# Mutating an antibody Fv against a MarR family regulator

The target was a DNA-binding MarR family transcriptional regulator from Actinomycetes.

Target sequence: MSHPRHELDQVVHSPVRFSIMAALSPLDRAEFRMLRDTVEVSDSALSQHLTTLEQADYIIVTKAQKGRRTTTWVSLTPTGREAFRHHLQTLNRIAQQPAAGDAE

Starting heavy chain (HC) and light chain (LC), each numbered sequentially: VH: QVQLVQSGAEVKKPGASVKVSCKGSGYTFLFYGIHWVRQAPGQRLEWIGEIIAIVNLKKYNQKFKGRVTLTVDISASTAYMELSSLRSEDTAVYYCARRDLYDPYFTFIWGQGTLVTVSS VL: DVVMTQSPLSLPVTPGEPASISCRSSQSLLGSDGENWLNWYLQKPGQSPQLLIYGASNRASGVPDRFSGSGSGTDFTLKISRVEAEDVGVYYCMQGVFWPLTFGQGTKVEIK

In silico complex, binder last:
Amino acid sequence: MSHPRHELDQVVHSPVRFSIMAALSPLDRAEFRMLRDTVEVSDSALSQHLTTLEQADYIIVTKAQKGRRTTTWVSLTPTGREAFRHHLQTLNRIAQQPAAGDAE
Amino acid sequence: QVQLVQSGAEVKKPGASVKVSCKGSGYTFLFYGIHWVRQAPGQRLEWIGEIIAIVNLKKYNQKFKGRVTLTVDISASTAYMELSSLRSEDTAVYYCARRDLYDPYFTFIWGQGTLVTVSS
Amino acid sequence: DVVMTQSPLSLPVTPGEPASISCRSSQSLLGSDGENWLNWYLQKPGQSPQLLIYGASNRASGVPDRFSGSGSGTDFTLKISRVEAEDVGVYYCMQGVFWPLTFGQGTKVEIK
Repeated sequence: MSHPRHELDQVVHSPVRFSIMAALSPLDRAEFRMLRDTVEVSDSALSQHLTTLEQADYIIVTKAQKGRRTTTWVSLTPTGREAFRHHLQTLNRIAQQPAAGDAE
Repeated sequence: QVQLVQSGAEVKKPGASVKVSCKGSGYTFLFYGIHWVRQAPGQRLEWIGEIIAIVNLKKYNQKFKGRVTLTVDISASTAYMELSSLRSEDTAVYYCARRDLYDPYFTFIWGQGTLVTVSS
Repeated sequence: DVVMTQSPLSLPVTPGEPASISCRSSQSLLGSDGENWLNWYLQKPGQSPQLLIYGASNRASGVPDRFSGSGSGTDFTLKISRVEAEDVGVYYCMQGVFWPLTFGQGTKVEIK
């Protein structure tokens, strides 16, 4: 059997992108500013990571007009939620893997 | 067998700080979120924040305006909530609650609660 | 913040009779997935809260079928078809659509 690390989703396995998906996981949606402040990155860095997640079909980005401002909202897609779930399961398998030769 | 065990009751003066601990057992601490919720006597439950150890992600309710700090010690499987500049209205039972990161149902496993009393 | 408003705040009941608790939110809790992000919890005397209903209408594991939830959007109801003595405590609704997570004021159910 191959090592579980080969099953890690490289789109999700970025520290920032993993944090974005973790922040979204309990919610229907979050505002761009909320995500930015939560994951502690610049506007441009967040935008780049969101583009990567959107291209993978893991998030939906919705823009809404509020007065003179455009408010950006981010939600996980069903595919994104499953990818996050799978990634966590894979990390958990790696963490529970006995050392080579473990014969408990 | 999953348990969250909190530190004991505290009595504090206004202006002091309190640090409540929450030790998890029976699961792999790293892969879960720890929420903190308080309940003042006769008042509603109030969400304080969440910390997620694996990504070092912290979320706070703005109501606490930088008075709260959430931390974890992964090697000790323990989460901490520190509340500074205590006021009498901070008298409450403080709960930690574990959330599975992929559980959309908020099926919390709760600690037993820690009574913090702030009185002069 | 999403404001959650429960009514009544106090609900004396006679064992064997039905009970009904209302929860109204200041914003729609209907998510993009078509589900309502509304939960009900019961806090029995001296205990931490326990999940009763998630997604407005789904009973959590181990919850008796006398508990049911309904509603959509901004108006939600928890019903207990026949109140039993062990059902006393404070019932809370909670929303999970946006940060911060917010709870209703609670409804204290007690035997009259």

All structures, and all gains, losses and ties described here, were computed rather than measured.

1. The first trial changed HC F to Y at position 31 and HC Y to F at position 102. In the starting design, the initial reference, F31 touched target L91, N92 and A95, and Y102 touched target R85 and L88. The result was a large predicted loss. Y31 kept only N92, F102 added target Q89, and HC L101 lost its backbone hydrogen bond to target S25. The new hydroxyl may have suited a partly nonpolar patch poorly, but neither mutation was tested alone.

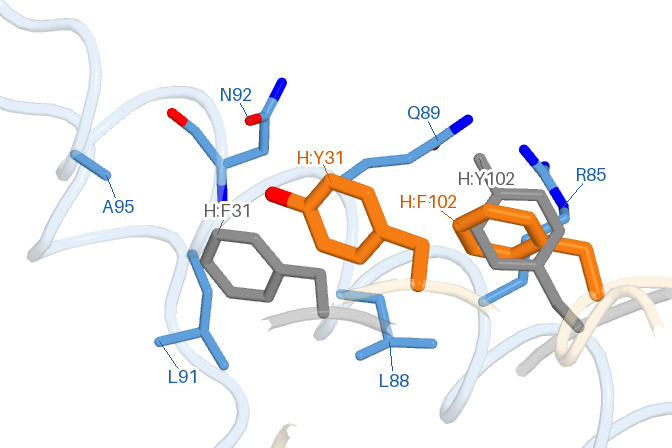
HC F to Y at position 31 and Y to F at position 102, with old side chains gray, new ones orange, and target R85, L88, L91 and N92 among the blue residues. Only one of the repeated predictions is pictured each time, with dashes for its possible hydrogen bonds; the text counts only contacts that most of the models share.

2. LC W99, which rested against target L27 and M34, was mutated to L. The variant scored below the reference. Leucine reached only L27, and probably covered less of this hydrophobic surface than the broad indole ring had.

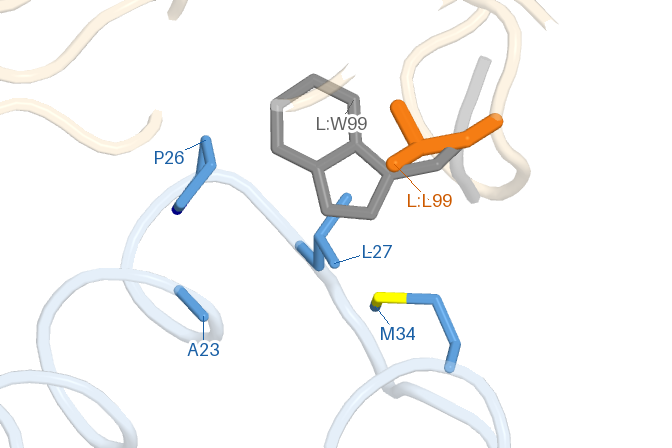
LC W to L at position 99, with target L27 and M34.

3. HC Y to W at position 102 was paired with LC W to H at position 37. Y102 had contacted target R85 and L88, while W37 had spanned target P26, L27, D28 and R81. The pair was predicted to diminish binding. W102 kept both partners, whereas H37 made no lasting contact, suggesting that the smaller, more polar histidine was the costlier change.

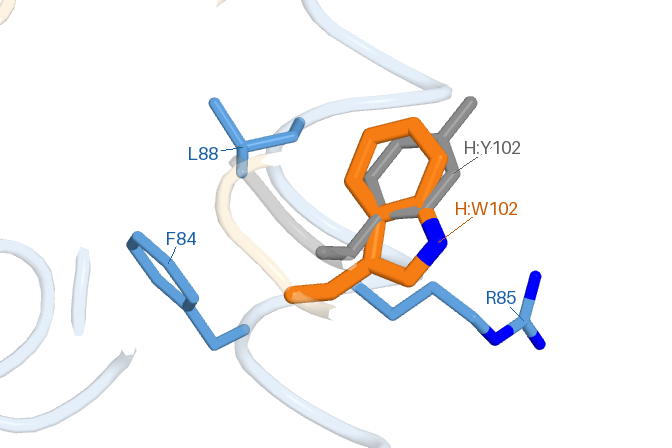
HC Y to W at position 102, with target F84, R85 and L88.

4. HC F to M at position 31 replaced the ring lying against target L91, N92 and A95. Predicted binding was essentially unchanged. Methionine touched target L88 instead, so a flexible nonpolar chain apparently found a comparable fit on the same helix.

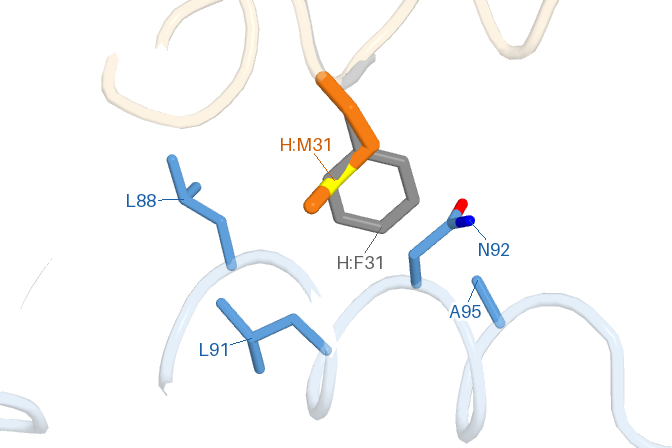
HC F to M at position 31, with target L88, L91, N92 and A95.

5. HC F to I at position 31 accompanied HC Y to F at position 102, altering the residues that covered target R85, L88, L91, N92 and A95. This variant was expected to be a weaker binder. I31 touched L88 and N92, and F102 added target Q89. Branched isoleucine may have followed the helix less well, although the missing tyrosine hydroxyl could also have mattered.

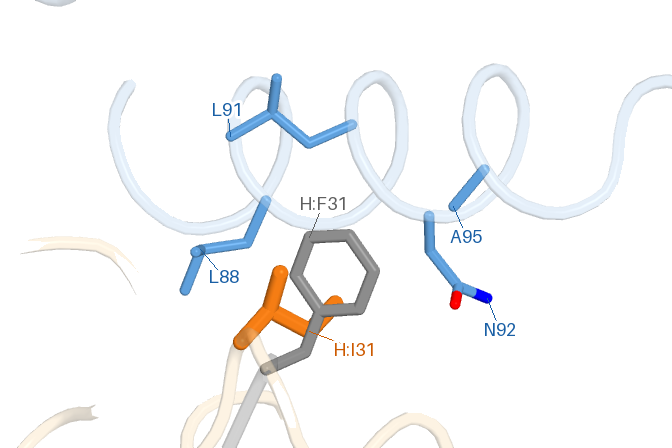
HC F to I at position 31, with target L88, L91, N92 and A95.

6. LC F to Q at position 98 removed a ring that contacted target R29 and W73. The mutation was predicted to boost binding, and the variant became the reference. Glutamine kept W73, while LC V97 now lay against R29. A polar side chain probably suited the surroundings of this charged arginine better.

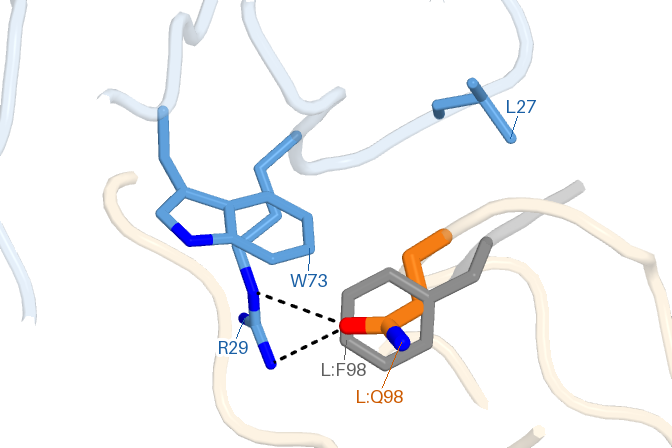
LC F to Q at position 98, with target R29 and W73.

7. HC L to S at position 57 shortened a side chain nestled among target S19, A23 and T38. The variant scored far below the reference. It could not be placed reliably on the target, leaving its contacts unknown. Small, polar serine presumably failed to fill the space between these helical residues.

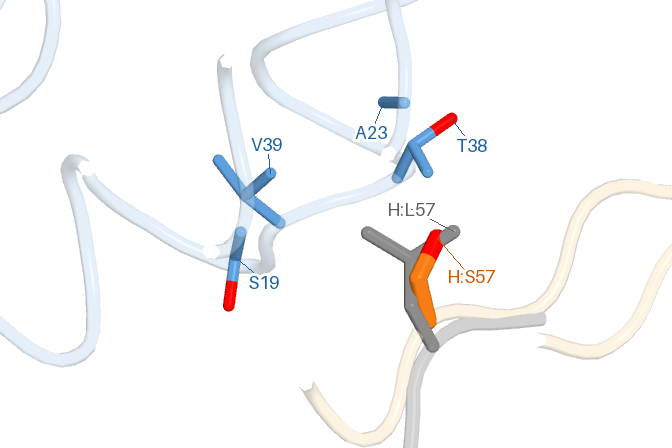
HC L to S at position 57, overlaid on the reference pose, with target S19, A23, T38 and V39.

8. This trial combined HC Y to V at position 102 with LC W to L at position 99. Y102 had touched target R85 and L88, and W99 target L27, A30, M34 and T38. The variant scored about level with the reference and was not kept. V102 met target F84 and R85, while L99 retained L27 and M34. Given trial 2, either valine or the changed reference may have offset the smaller leucine.

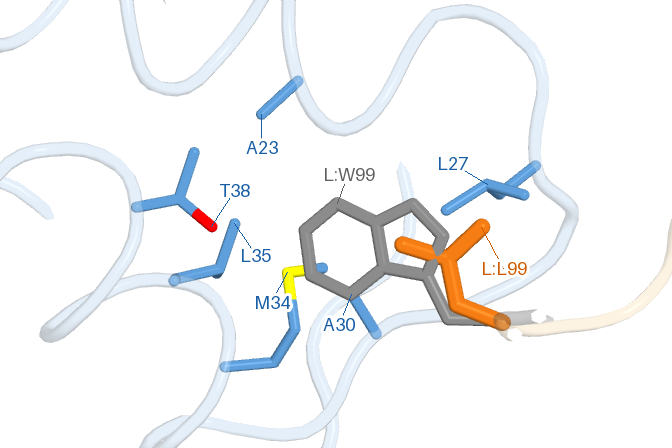
LC W to L at position 99, with target L27, A30, M34 and T38.

9. LC G to Q at position 96 added a side chain where glycine had made a hydrogen bond between its backbone and that of target D28. A predicted gain made this the new reference. Glutamine lay against target P26 and hydrogen-bonded to its backbone, and HC P104 picked up target R81. The amide probably helped by reaching a carbonyl in the target loop.

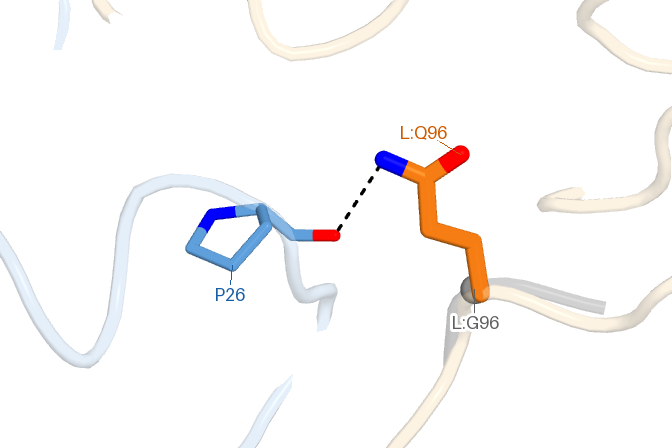
LC G to Q at position 96, with target P26.

10. HC I to V at position 52 came with LC G to S at position 31. I52 had contacted target A22, and G31 had only grazed target D28. The predicted effect was neutral. V52 lost A22, and S31 remained marginal. HC L57 took up the A22 contact, perhaps compensating for the shorter valine.

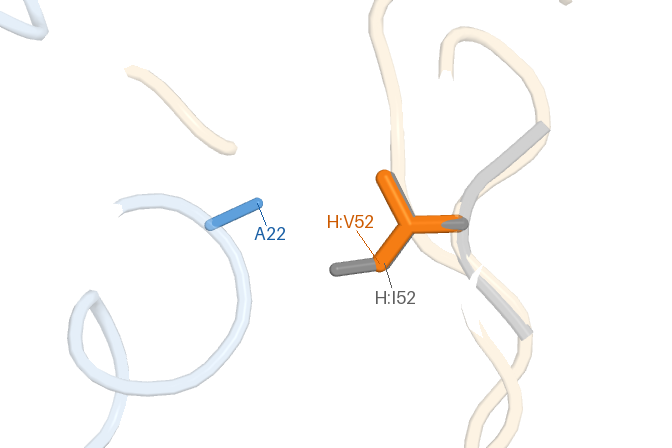
HC I to V at position 52, with target A22.

11. LC E to K at position 35 reversed the charge of a residue with no stable target partner. Predicted binding stayed about the same. Lysine also remained clear of the target, which probably explained the tolerance.

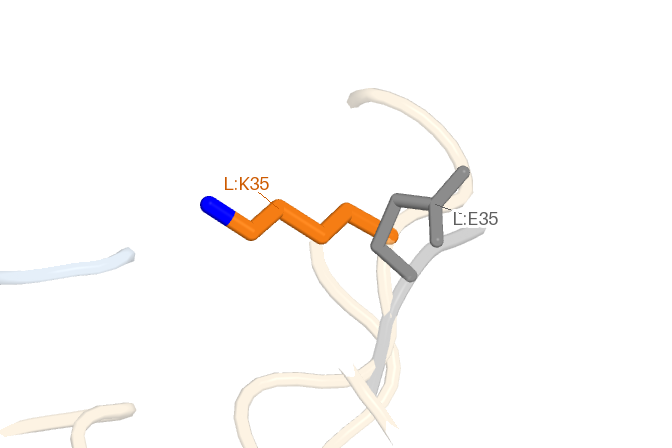
LC E to K at position 35, with no target residue near enough to show.

12. Two HC mutations, Y to S at position 32 and F to N at position 108, replaced aromatic residues that did not consistently touch the target. The variant scored above the reference and replaced it. Neither new residue engaged the target, but HC F31 gained target L88, HC Y102 hydrogen-bonded to the L88 backbone, and LC W99 reached target L35. The binding loops may have settled differently, although direct contacts offered no explanation and neither mutation could be credited alone.

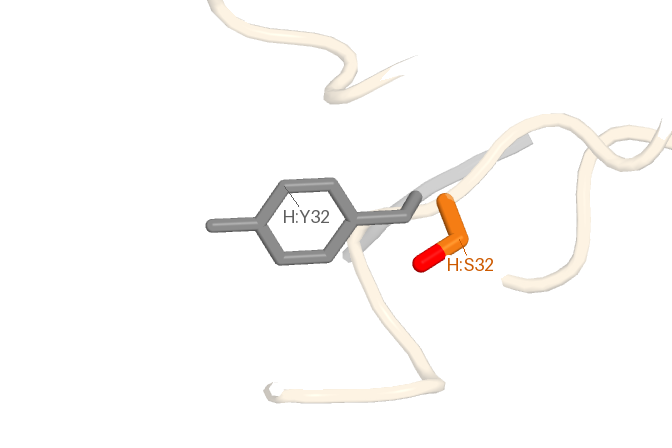
HC Y to S at position 32, with no target residue near enough to show.

13. HC L to I at position 57 was tried with LC V to G at position 97. L57 had touched target S19, A23, T38 and V39, while V97 had lain against target D28 and R29 and hydrogen-bonded to their backbones. No clear change was predicted. I57 kept only S19, and G97 preserved both hydrogen bonds, which needed no side chain. Isoleucine probably retained the hydrophobic bulk that serine had lacked.

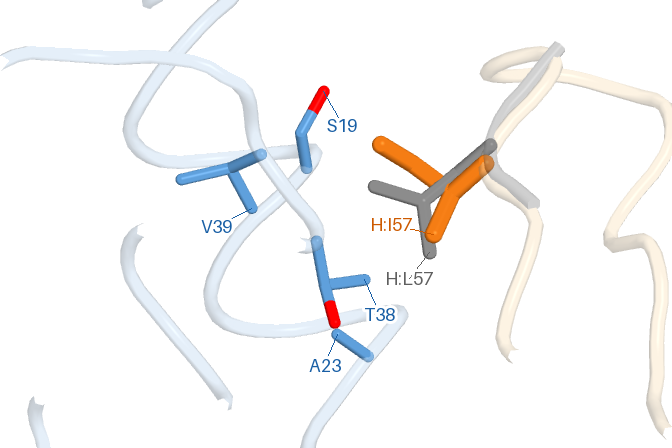
HC L to I at position 57, with target S19, A23, T38 and V39.

14. The LC received Q to E at position 98 and L to F at position 101. Q98 had hydrogen-bonded to target R29 and touched target W73, while L101 had just brushed target L27. The variant roughly tied with the reference. E98 formed salt bridges with target R29 and K66, and F101 met target P26 and L27. The cost of stripping water from the charges may have cancelled the benefit.

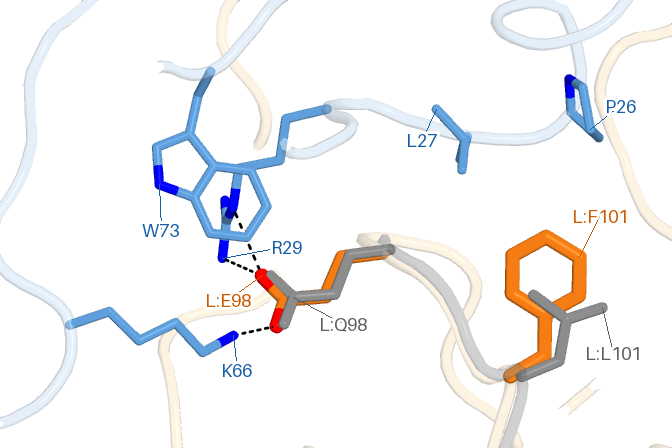
LC Q to E at position 98 and L to F at position 101, with target P26, L27, R29, K66 and W73.

15. HC L to W at position 101 was combined with LC W to I at position 99. HC L101 had touched target L88, and W99 had covered target A23, L27, A30, M34, L35 and T38. The outcome was a predicted loss. W101 added target F18, A22 and F84, but I99 held only L27 and M34, and HC R99 and Y102 lost their hydrogen bonds to the target. Reduced coverage at LC 99, crowding at HC 101, or both may have been responsible.

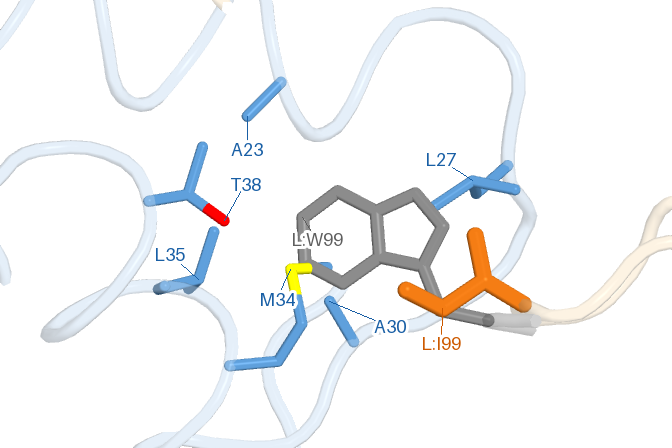
LC W to I at position 99, with target A23, L27, M34 and T38.

16. HC Y to N at position 102 replaced a residue that touched target L88 and Q89 and hydrogen-bonded to the L88 backbone. The variant was expected to bind about as well as the reference. Asparagine contacted target R85 instead, suggesting that the tyrosine's interactions were replaceable.

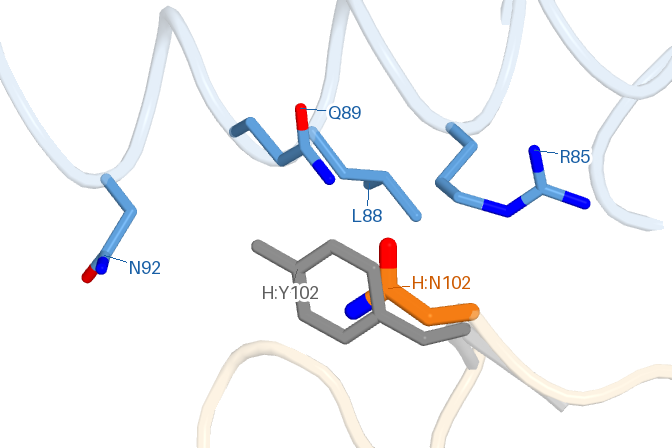
HC Y to N at position 102, with target R85, L88 and Q89.

17. HC Y to S at position 102 removed the same ring from target L88 and Q89. Predicted binding hardly moved. Serine also met target R85, supporting the inference that this position did not need a large side chain.

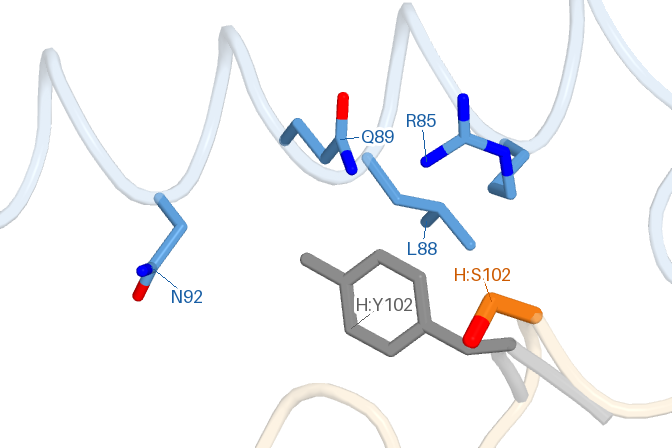
HC Y to S at position 102, with target R85, L88 and Q89.

18. LC Q to E at position 96 was joined by LC W to L at position 99. Q96 had hydrogen-bonded to the target P26 backbone, and W99 had filled the patch around target L27 and M34. The variant was expected to be a weaker binder. E96 only skimmed the target loop, and L99 kept just L27 and M34. Both plausibly contributed, since charged glutamate cannot donate a hydrogen bond to a carbonyl and leucine buries less surface.

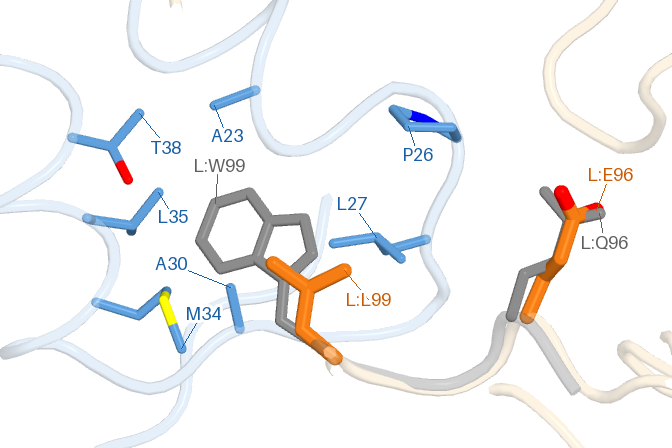
LC Q to E at position 96 and W to L at position 99, with target P26, L27 and M34.

The best design came from trial 12 and scored far above the start. It carried LC F to Q at position 98, LC G to Q at position 96, HC Y to S at position 32 and HC F to N at position 108.

Final sequences: VH: QVQLVQSGAEVKKPGASVKVSCKGSGYTFLFSGIHWVRQAPGQRLEWIGEIIAIVNLKKYNQKFKGRVTLTVDISASTAYMELSSLRSEDTAVYYCARRDLYDPYFTNIWGQGTLVTVSS VL: DVVMTQSPLSLPVTPGEPASISCRSSQSLLGSDGENWLNWYLQKPGQSPQLLIYGASNRASGVPDRFSGSGSGTDFTLKISRVEAEDVGVYYCMQQVQWPLTFGQGTKVEIK

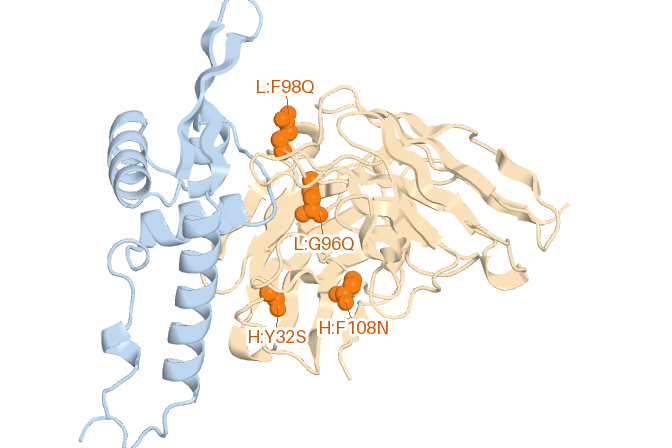
The final complex, with the target pale blue, the binder pale orange and the mutated side chains as orange spheres.

Against this target, the predictions favored broad hydrophobic contacts around a hydrogen-bonded grip on the loop from P26 to A30. Tryptophans at LC 37 and 99 covered that loop and the neighboring helices. Glutamine was favored at LC 96, where it bonded to the target P26 backbone, as was a polar side chain at LC 98 beside target R29. LC 97 contributed mainly through its backbone. On the target helices, the predictions favored a bulky aliphatic residue at HC 57 and phenylalanine or methionine at HC 31, whereas HC 102 tolerated small polar residues. Away from direct contact, serine at HC 32 and asparagine at HC 108 were favored as a pair.

The clearest changes to avoid were serine at HC 57 and, in most settings, a smaller residue at LC 99. Histidine at LC 37, glutamate at LC 96, tryptophan at HC 101 and tyrosine or isoleucine at HC 31 also accompanied predicted losses, although each was tested only alongside another mutation.